Designing an antibody against a Schaedlerella helix-turn-helix protein

The target is a helix-turn-helix domain-containing protein from Schaedlerella, or possibly one domain of it.

Target sequence: MQALIRKAEMDYCRSVRTLSRTNSRNTLVKRCKNMVYQQLHSRITSKDLAEQLEVSQSYLSRLFVREEGMKLTNYIAHVKIEAAKKKLLYTRDSYEEIAYALGFSTQSHFGQVFKKYAGMTPGQYQKLYRN

Starting antibody Fv, with heavy and light chains each numbered sequentially: VH: QVQLQQSGADLVRPGASVKLSCTASGFTITNRDIHWVKQRPEQGLEWIGRIYPNDDDIKYAPKFQDKATLTADTSSNTAYLQLSSLTSEDTAVYYCGRGYIINSWGQGTTLTVSS VL: DIVMTQSQKLMSTSVGDRVSITCKASQIIEEELAWYQQKPGQSPKPLIYLASNRYTGVPDRFTGSGSGTDFTLTINNVQSDDLADYFCLQFPDDVQTFGAGTKLELK

Backbone model:
Amino acid sequence: MQALIRKAEMDYCRSVRTLSRTNSRNTLVKRCKNMVYQQLHSRITSKDLAEQLEVSQSYLSRLFVREEGMKLTNYIAHVKIEAAKKKLLYTRDSYEEIAYALGFSTQSHFGQVFKKYAGMTPGQYQKLYRN
Amino acid sequence: QVQLQQSGADLVRPGASVKLSCTASGFTITNRDIHWVKQRPEQGLEWIGRIYPNDDDIKYAPKFQDKATLTADTSSNTAYLQLSSLTSEDTAVYYCGRGYIINSWGQGTTLTVSS
Amino acid sequence: DIVMTQSQKLMSTSVGDRVSITCKASQIIEEELAWYQQKPGQSPKPLIYLASNRYTGVPDRFTGSGSGTDFTLTINNVQSDDLADYFCLQFPDDVQTFGAGTKLELK
């Protein structure tokens, strides 16, 4: 149990550094990444972020790929699913509570996105890593 | 309606400091770039710098690094430009601007530095 | 720093003409350029962003073009109301710089 918890904490720390909001050189992309973290509890779209940054959606999307090597929409999902993994391991929240805390409209949609980005369902993930 | 209202004209002596203000209405400055631009009489525009108040992210043009200080007070929705050690070269109109790409301008503040 | 060169400081024209104002960057800036109009005693007015996109309310006789280092603001069918100073601005991530400006006046 204790060794598995330490492993999960190490994996989480590695994931946070990889997705760190402070590793971008571009100022607009850095702000965009900070906004994703600050608004993690709500439904976030690339359109909403572009509006808040006062640039066109196409400009922000192109710039984000140029600077980060991944699409902004994929980045948003990755950040949310990494947060979901933490909640599954370290809290007693239900899957529905986790979904709403991360700005998903339904538990079903949360489960689909989680499986897409984690490679397994929330339940499978929890069973493998929580014990 | 988006508006940037700047402080009134100022006459100051060489060697003094001055603090110019830019108050926003129709939006909050917290998550917006606020730029400052200098225009000497019958001259072009010079970019001084910009501030992003949310995380106090400030950039200066090298020419203004030791001349200008940008600050913001989000509670009053106001950005400030402080100019130090004033000389006649600082006589100009100073504009504030809003947006990552400047898309809205204040009316300008005329600063005159004279003995 | 990126230097923005507007080689034409003064251009004389007539109402109805087509005028092209140029701006050259000292290094590649892709499309990260804006154009501003300034009339005497007034604040600059935004015209074009991202090299070719007009702001709302800007007449379609104003056209921005170019990419990389060479940029052009074209005014078709010049009106007396278009007589002003025109400035380009580069806005890549770091220090921003204006061109020196181009004054457009009647012959």

All structures and binding outcomes here are computed predictions, and none is a measurement.

Problem: Is the variant with heavy Y100F and light N53K a predicted improvement over the starting design?

Solution: Yes, it is an improvement, and it becomes the incumbent, the design to beat. The start has no reliably modelled binding position, so there are no old contacts to compare. Now heavy F100 in CDR-H3 rests against target S24 and L28, and light K53 in CDR-L2 against target S56. A ring without a hydroxyl plausibly suits the nonpolar leucine, but the two substitutions share the credit.

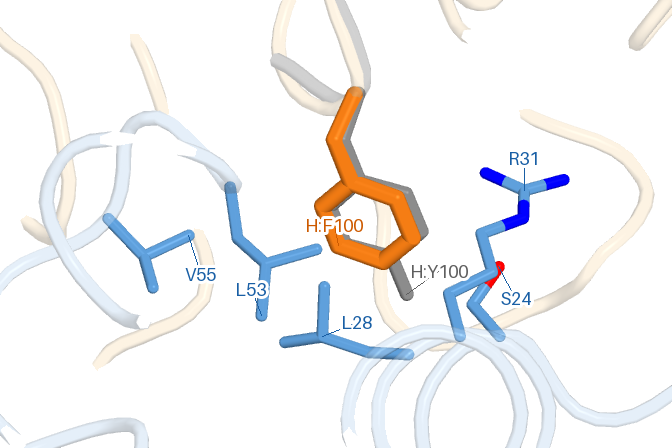
Heavy Y100F near target S24, L28 and V55, with the old binder laid onto the new pose, the old side chain gray, the new one orange and target residues blue. Throughout, dashed lines are the polar contacts of just the one model drawn; the text goes by what most predictions agree on, which may be fewer bonds.

Problem: How would heavy N103F with light P92L change the interaction with the target?

Solution: It is predicted to strengthen it greatly, and both substitutions carry forward. In CDR-H3, heavy 103 trades a hydrogen bond to target E54 for packing against it. In CDR-L3, light L92 keeps proline's backbone-to-backbone hydrogen bond with target S24, adds a second from its backbone, and packs against target R25. Unlike proline, leucine has a backbone NH to donate, which may help. Heavy R32 and F100 also gain contact with target E54 and V55 respectively, while light K53 leaves target S56. Neither substitution can be credited alone.

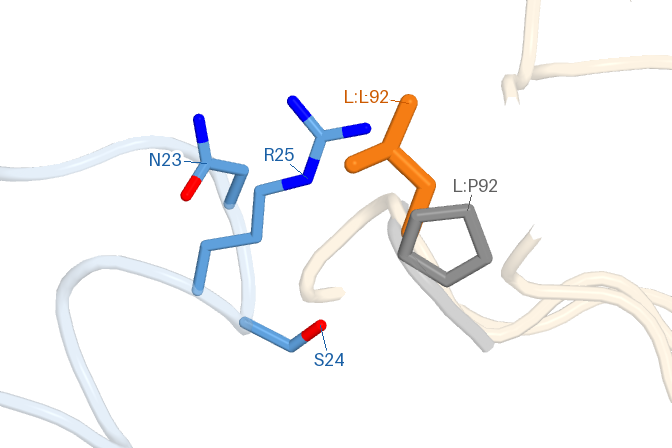
Light P92L beside target N23, S24 and R25.

Problem: What happens to binding in the light Q96R variant?

Solution: Predicted binding goes up, making this the new incumbent. Glutamine at this CDR-L3 position has no persistent target contact, and the longer arginine only grazes target S24. So faint a contact does not explain the gain.

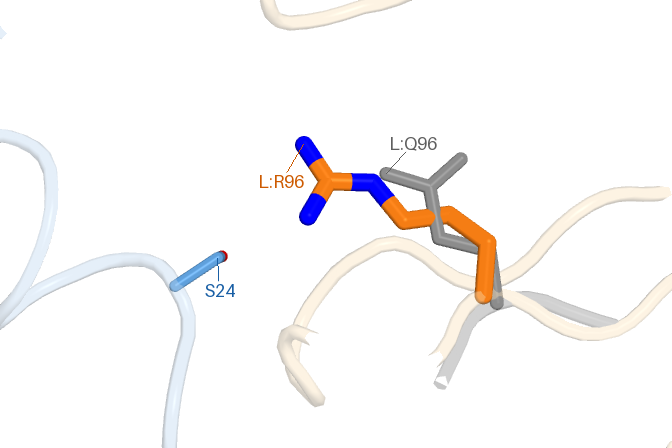
Light Q96R near target S24.

Problem: Explain whether the heavy F103I variant gains or loses affinity compared with the incumbent.

Solution: It loses predicted affinity and is dropped. Both side chains pack against target E54, so the contacts offer no clear reason. A broad, flat ring may cover the glutamate's carbon chain better than branched isoleucine does.

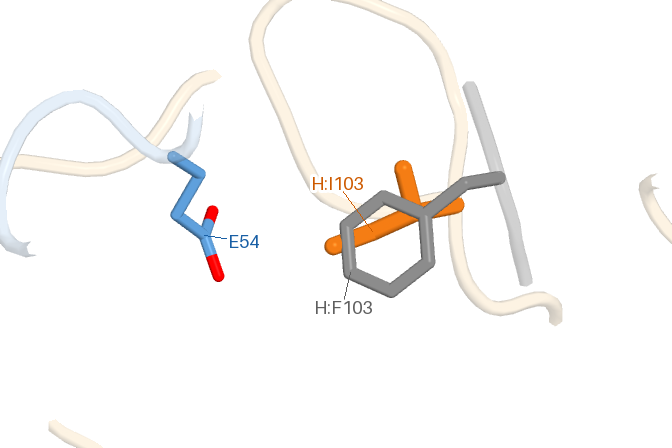
Heavy F103I beside target E54.

Problem: Is the heavy Y52L variant an improvement over the incumbent?

Solution: No, it is a predicted step backward. Leucine at this CDR-H2 position still lies against target R31, though light D94 stops packing on target S24. Aromatic rings can stack with arginine's charged end, an interaction leucine cannot offer, and that may be the difference.

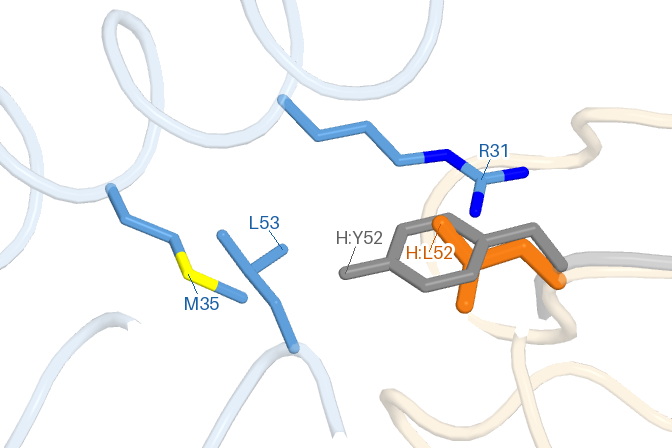
Heavy Y52L with target R31, M35 and L53.

Problem: How would heavy Y52G with light L92F change the interaction?

Solution: It is expected to weaken it, so the incumbent stays. Without a side chain, heavy 52 hardly reaches target R31. Light F92 retains leucine's hydrogen bonds with target S24 and its packing on target R25, while light E31 loses its packing on target Y59. Removing the tyrosine ring is a plausible cause, consistent with heavy Y52L, but a cost from light L92F cannot be excluded.

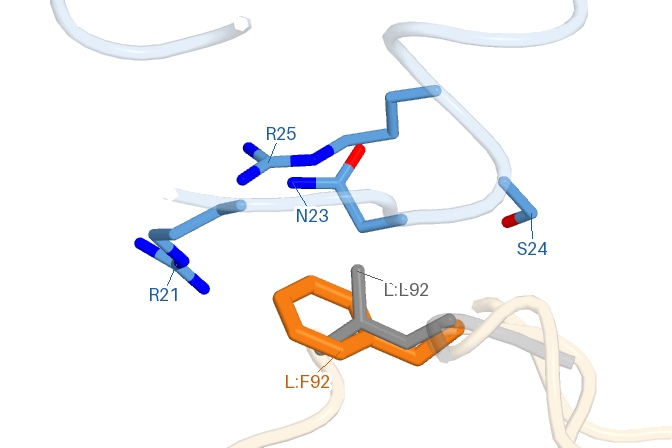
Light L92F with target R21, N23, S24 and R25.

Problem: What happens to binding when heavy F100Y restores the original tyrosine?

Solution: Binding likely goes down, and phenylalanine is kept. Tyrosine still packs against target L28 and V55 but no longer against target S24. The light chain's charge pairs also rearrange: light E30 loses its salt bridges to target R25 and R66, merely packing on the latter, and light E32 switches from target R25 to R66. The hydroxyl seems to fit this largely nonpolar patch poorly, with effects that reach across the interface.

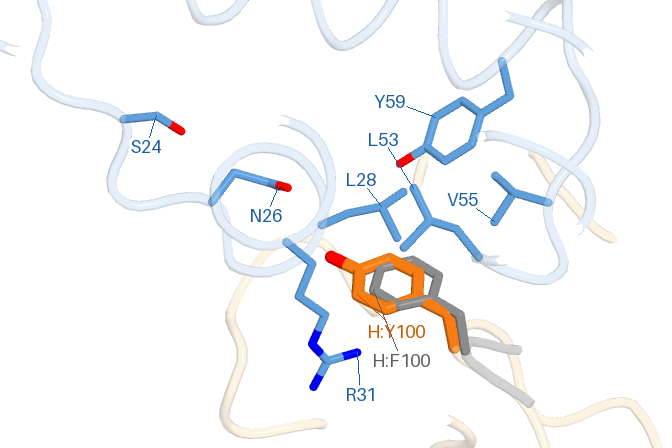
Heavy F100Y among target S24, L28, V55 and Y59.

Problem: Explain whether the variant with heavy R50N and light E32I gains or loses affinity.

Solution: It loses a great deal of predicted affinity and is set aside. Heavy R50 in CDR-H2 sits close to the like-charged target R31, and asparagine removes that pairing without making a lasting contact. Light E32 in CDR-L1 forms a salt bridge with target R25 and both hydrogen-bonds to and packs on target Y59, whereas isoleucine only packs on target R25. Light E31, L92 and D94 lose packing too, although heavy R32 gains a hydrogen bond to the backbone of target Q52. The missing glutamate is the likelier cause, but this pair cannot establish it.

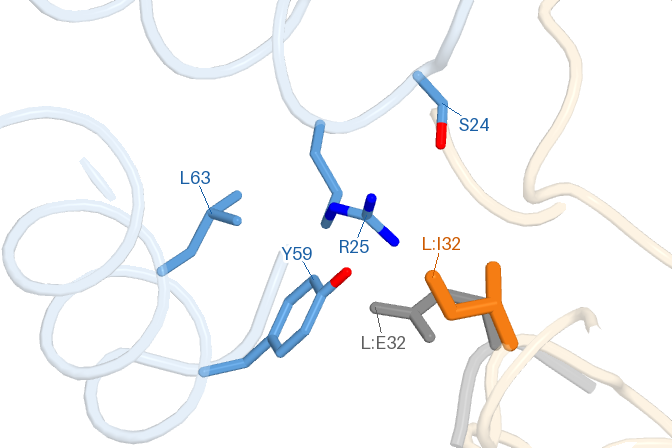
Light E32I with target S24, R25, Y59 and L63.

Problem: Is the heavy R50Y variant an improvement over the incumbent?

Solution: No, it is predicted to be on par, and the incumbent stands. Tyrosine removes the positive charge near target R31 but only brushes that residue and target T27. Light D94 also stops packing on target S24. Either the repulsion costs little or its relief is offset.

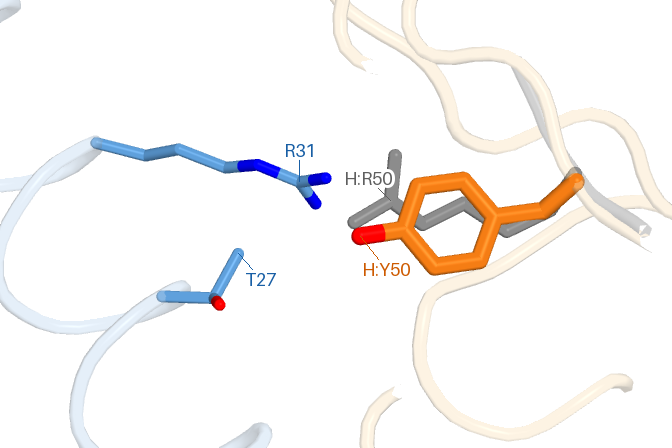
Heavy R50Y near target T27 and R31.

Problem: How would heavy D33N with light D94T change the interaction?

Solution: It would weaken the modelled interaction, so neither is kept. In CDR-H1, the salt bridge from heavy D33 to target R31 becomes a neutral hydrogen bond. In CDR-L3, light D94 packs on target S24 and hydrogen-bonds to target T27, while threonine only skims target T22, N23 and S24. Light E31 also loses its packing on target Y59. Each substitution gives up a polar interaction or weakens one, so either could be responsible.

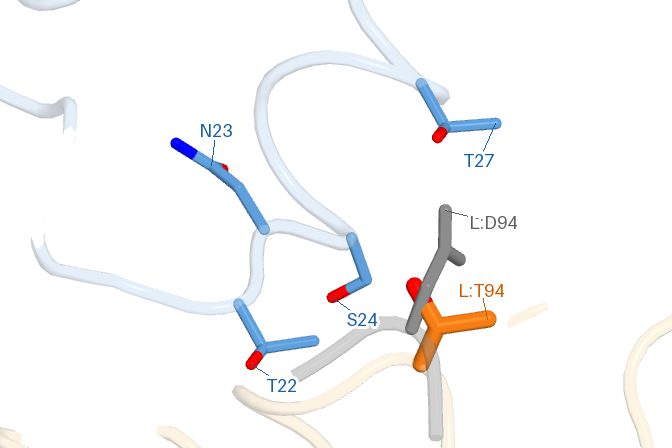
Light D94T with target T22, N23, S24 and T27.

Problem: What happens to binding in the variant with light E32L and light D94N?

Solution: Predicted binding falls sharply, and the incumbent holds. Light L32 packs on target Y59 but can make neither the hydrogen bond to it nor the salt bridge to target R25, and light L92 loses its packing on that arginine. Light N94 gives up packing on target S24, keeps the hydrogen bond to target T27 and adds one to the backbone of target T22. Heavy R32 again bonds to the backbone of target Q52. With the hydrogen bonding at light 94 preserved, suspicion falls mainly on light E32L.

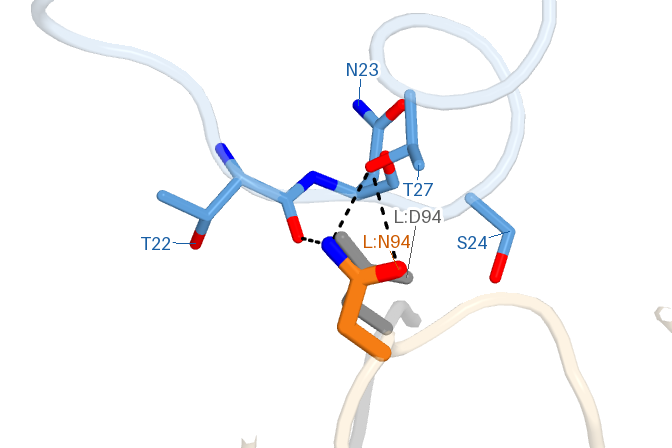
Light D94N with target T22, N23, S24 and T27.

Problem: Explain whether the variant with light E30Q and light D94L gains or loses affinity.

Solution: It loses computed affinity and is not retained. Light E30 in CDR-L1 forms salt bridges with target R25 and R66, but glutamine manages only a hydrogen bond to the first. Light L94 packs on target T22 and N23 in place of aspartate's contacts with target S24 and T27. Light R96 gains a hydrogen bond to target S24, while heavy D57 loses its salt bridge to target R31. Removing two acids probably suits this arginine-rich surface poorly, though their effects cannot be separated.

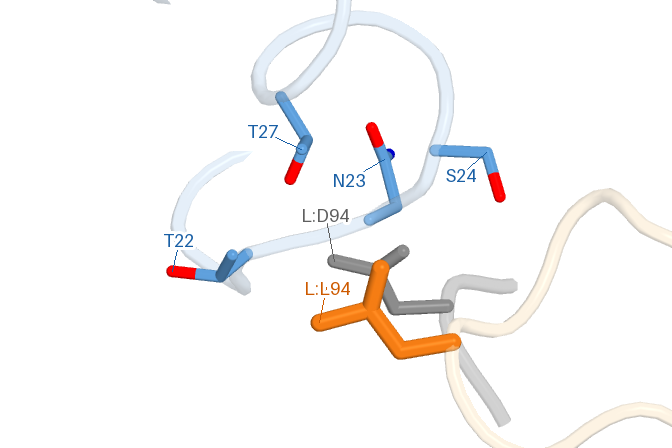
Light D94L with target T22, N23, S24 and T27.

Problem: Is the variant with heavy F100Y and light R96Y an improvement over the incumbent?

Solution: No, the prediction is a step backward. Both positions lose touch with target S24, though heavy Y100 still packs on target L28 and V55. The binder shifts, and heavy R50 gains a hydrogen bond to target T27. Light E30 and E32 lose and exchange salt bridges just as with heavy F100Y alone. That substitution could account for the decline, leaving the effect of light R96Y uncertain.

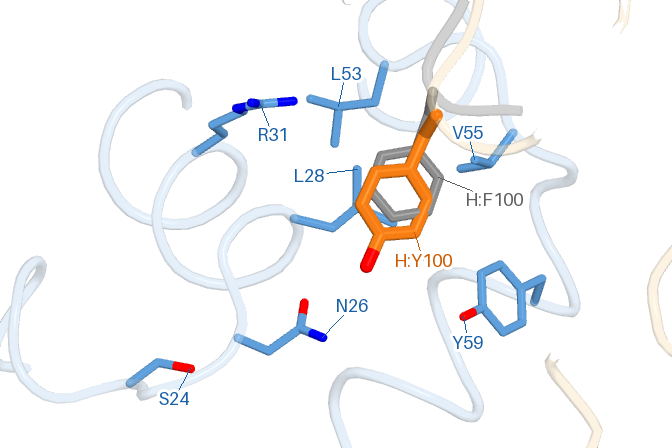
Heavy F100Y with target S24, L28, V55 and Y59.

Problem: How would light E32F change the interaction?

Solution: It is predicted to weaken it greatly, and glutamate stays. The ring packs on target R25 and Y59 but supplies neither the salt bridge nor the hydrogen bond. Heavy F103, light E31 and light L92 lose packing, and new contacts from heavy R32, heavy F100 and light D94 to target Q52, T27 and T22 respectively do not compensate. This lone substitution supports the inference from the isoleucine and leucine variants that nonpolar bulk cannot replace the carboxylate.

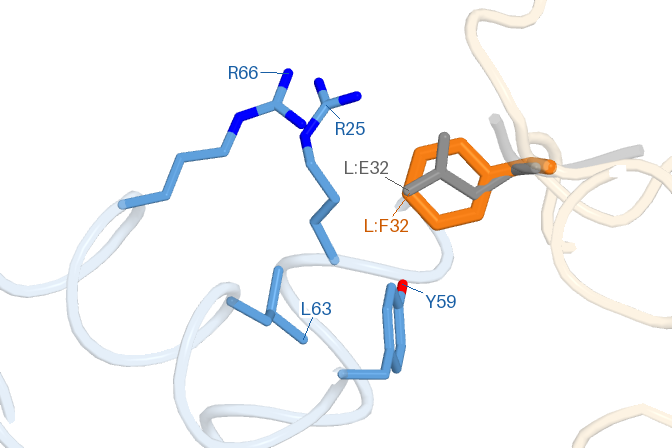
Light E32F with target R25, Y59, L63 and R66.

The best design overall carries heavy Y100F and N103F with light N53K, P92L and Q96R. It has a confidently modelled interface and is predicted to bind far better than the start.

Final sequence: VH: QVQLQQSGADLVRPGASVKLSCTASGFTITNRDIHWVKQRPEQGLEWIGRIYPNDDDIKYAPKFQDKATLTADTSSNTAYLQLSSLTSEDTAVYYCGRGFIIFSWGQGTTLTVSS VL: DIVMTQSQKLMSTSVGDRVSITCKASQIIEEELAWYQQKPGQSPKPLIYLASKRYTGVPDRFTGSGSGTDFTLTINNVQSDDLADYFCLQFLDDVRTFGAGTKLELK

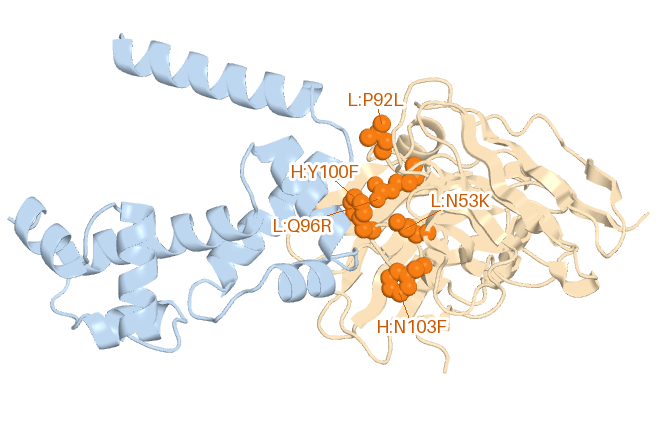
The whole final complex, with the target pale blue, the binder pale orange and side chains that differ from the start as orange spheres.

The predictions favor acids facing this target's arginines. The strongest case is light E32, which engages target R25 and Y59. Light E30 pairs with target R25 and R66, light E31 with target R62, and heavy D33 and D57 with target R31. Conversely, heavy R32 and R98 meet the acidic target E54. Apart from light E32, these roles rest on modelled contacts or paired substitutions.

They also favor aromatic rings: phenylalanine at heavy 100 against target S24, L28 and V55, phenylalanine at heavy 103 against target E54, and tyrosine at heavy 52 against target R31. In CDR-L3, the preferred set is light L92 with its backbone bonded to target S24, light D94 bonded to target T27, and light R96, whose benefit is unexplained. Heavy 50 accepts arginine or tyrosine about equally.

The changes to avoid, on these predictions, are a hydroxyl on the ring at heavy 100, aliphatic replacements for the rings at heavy 52 and 103, neutralizing the interface acids, and above all a hydrophobic side chain at light 32.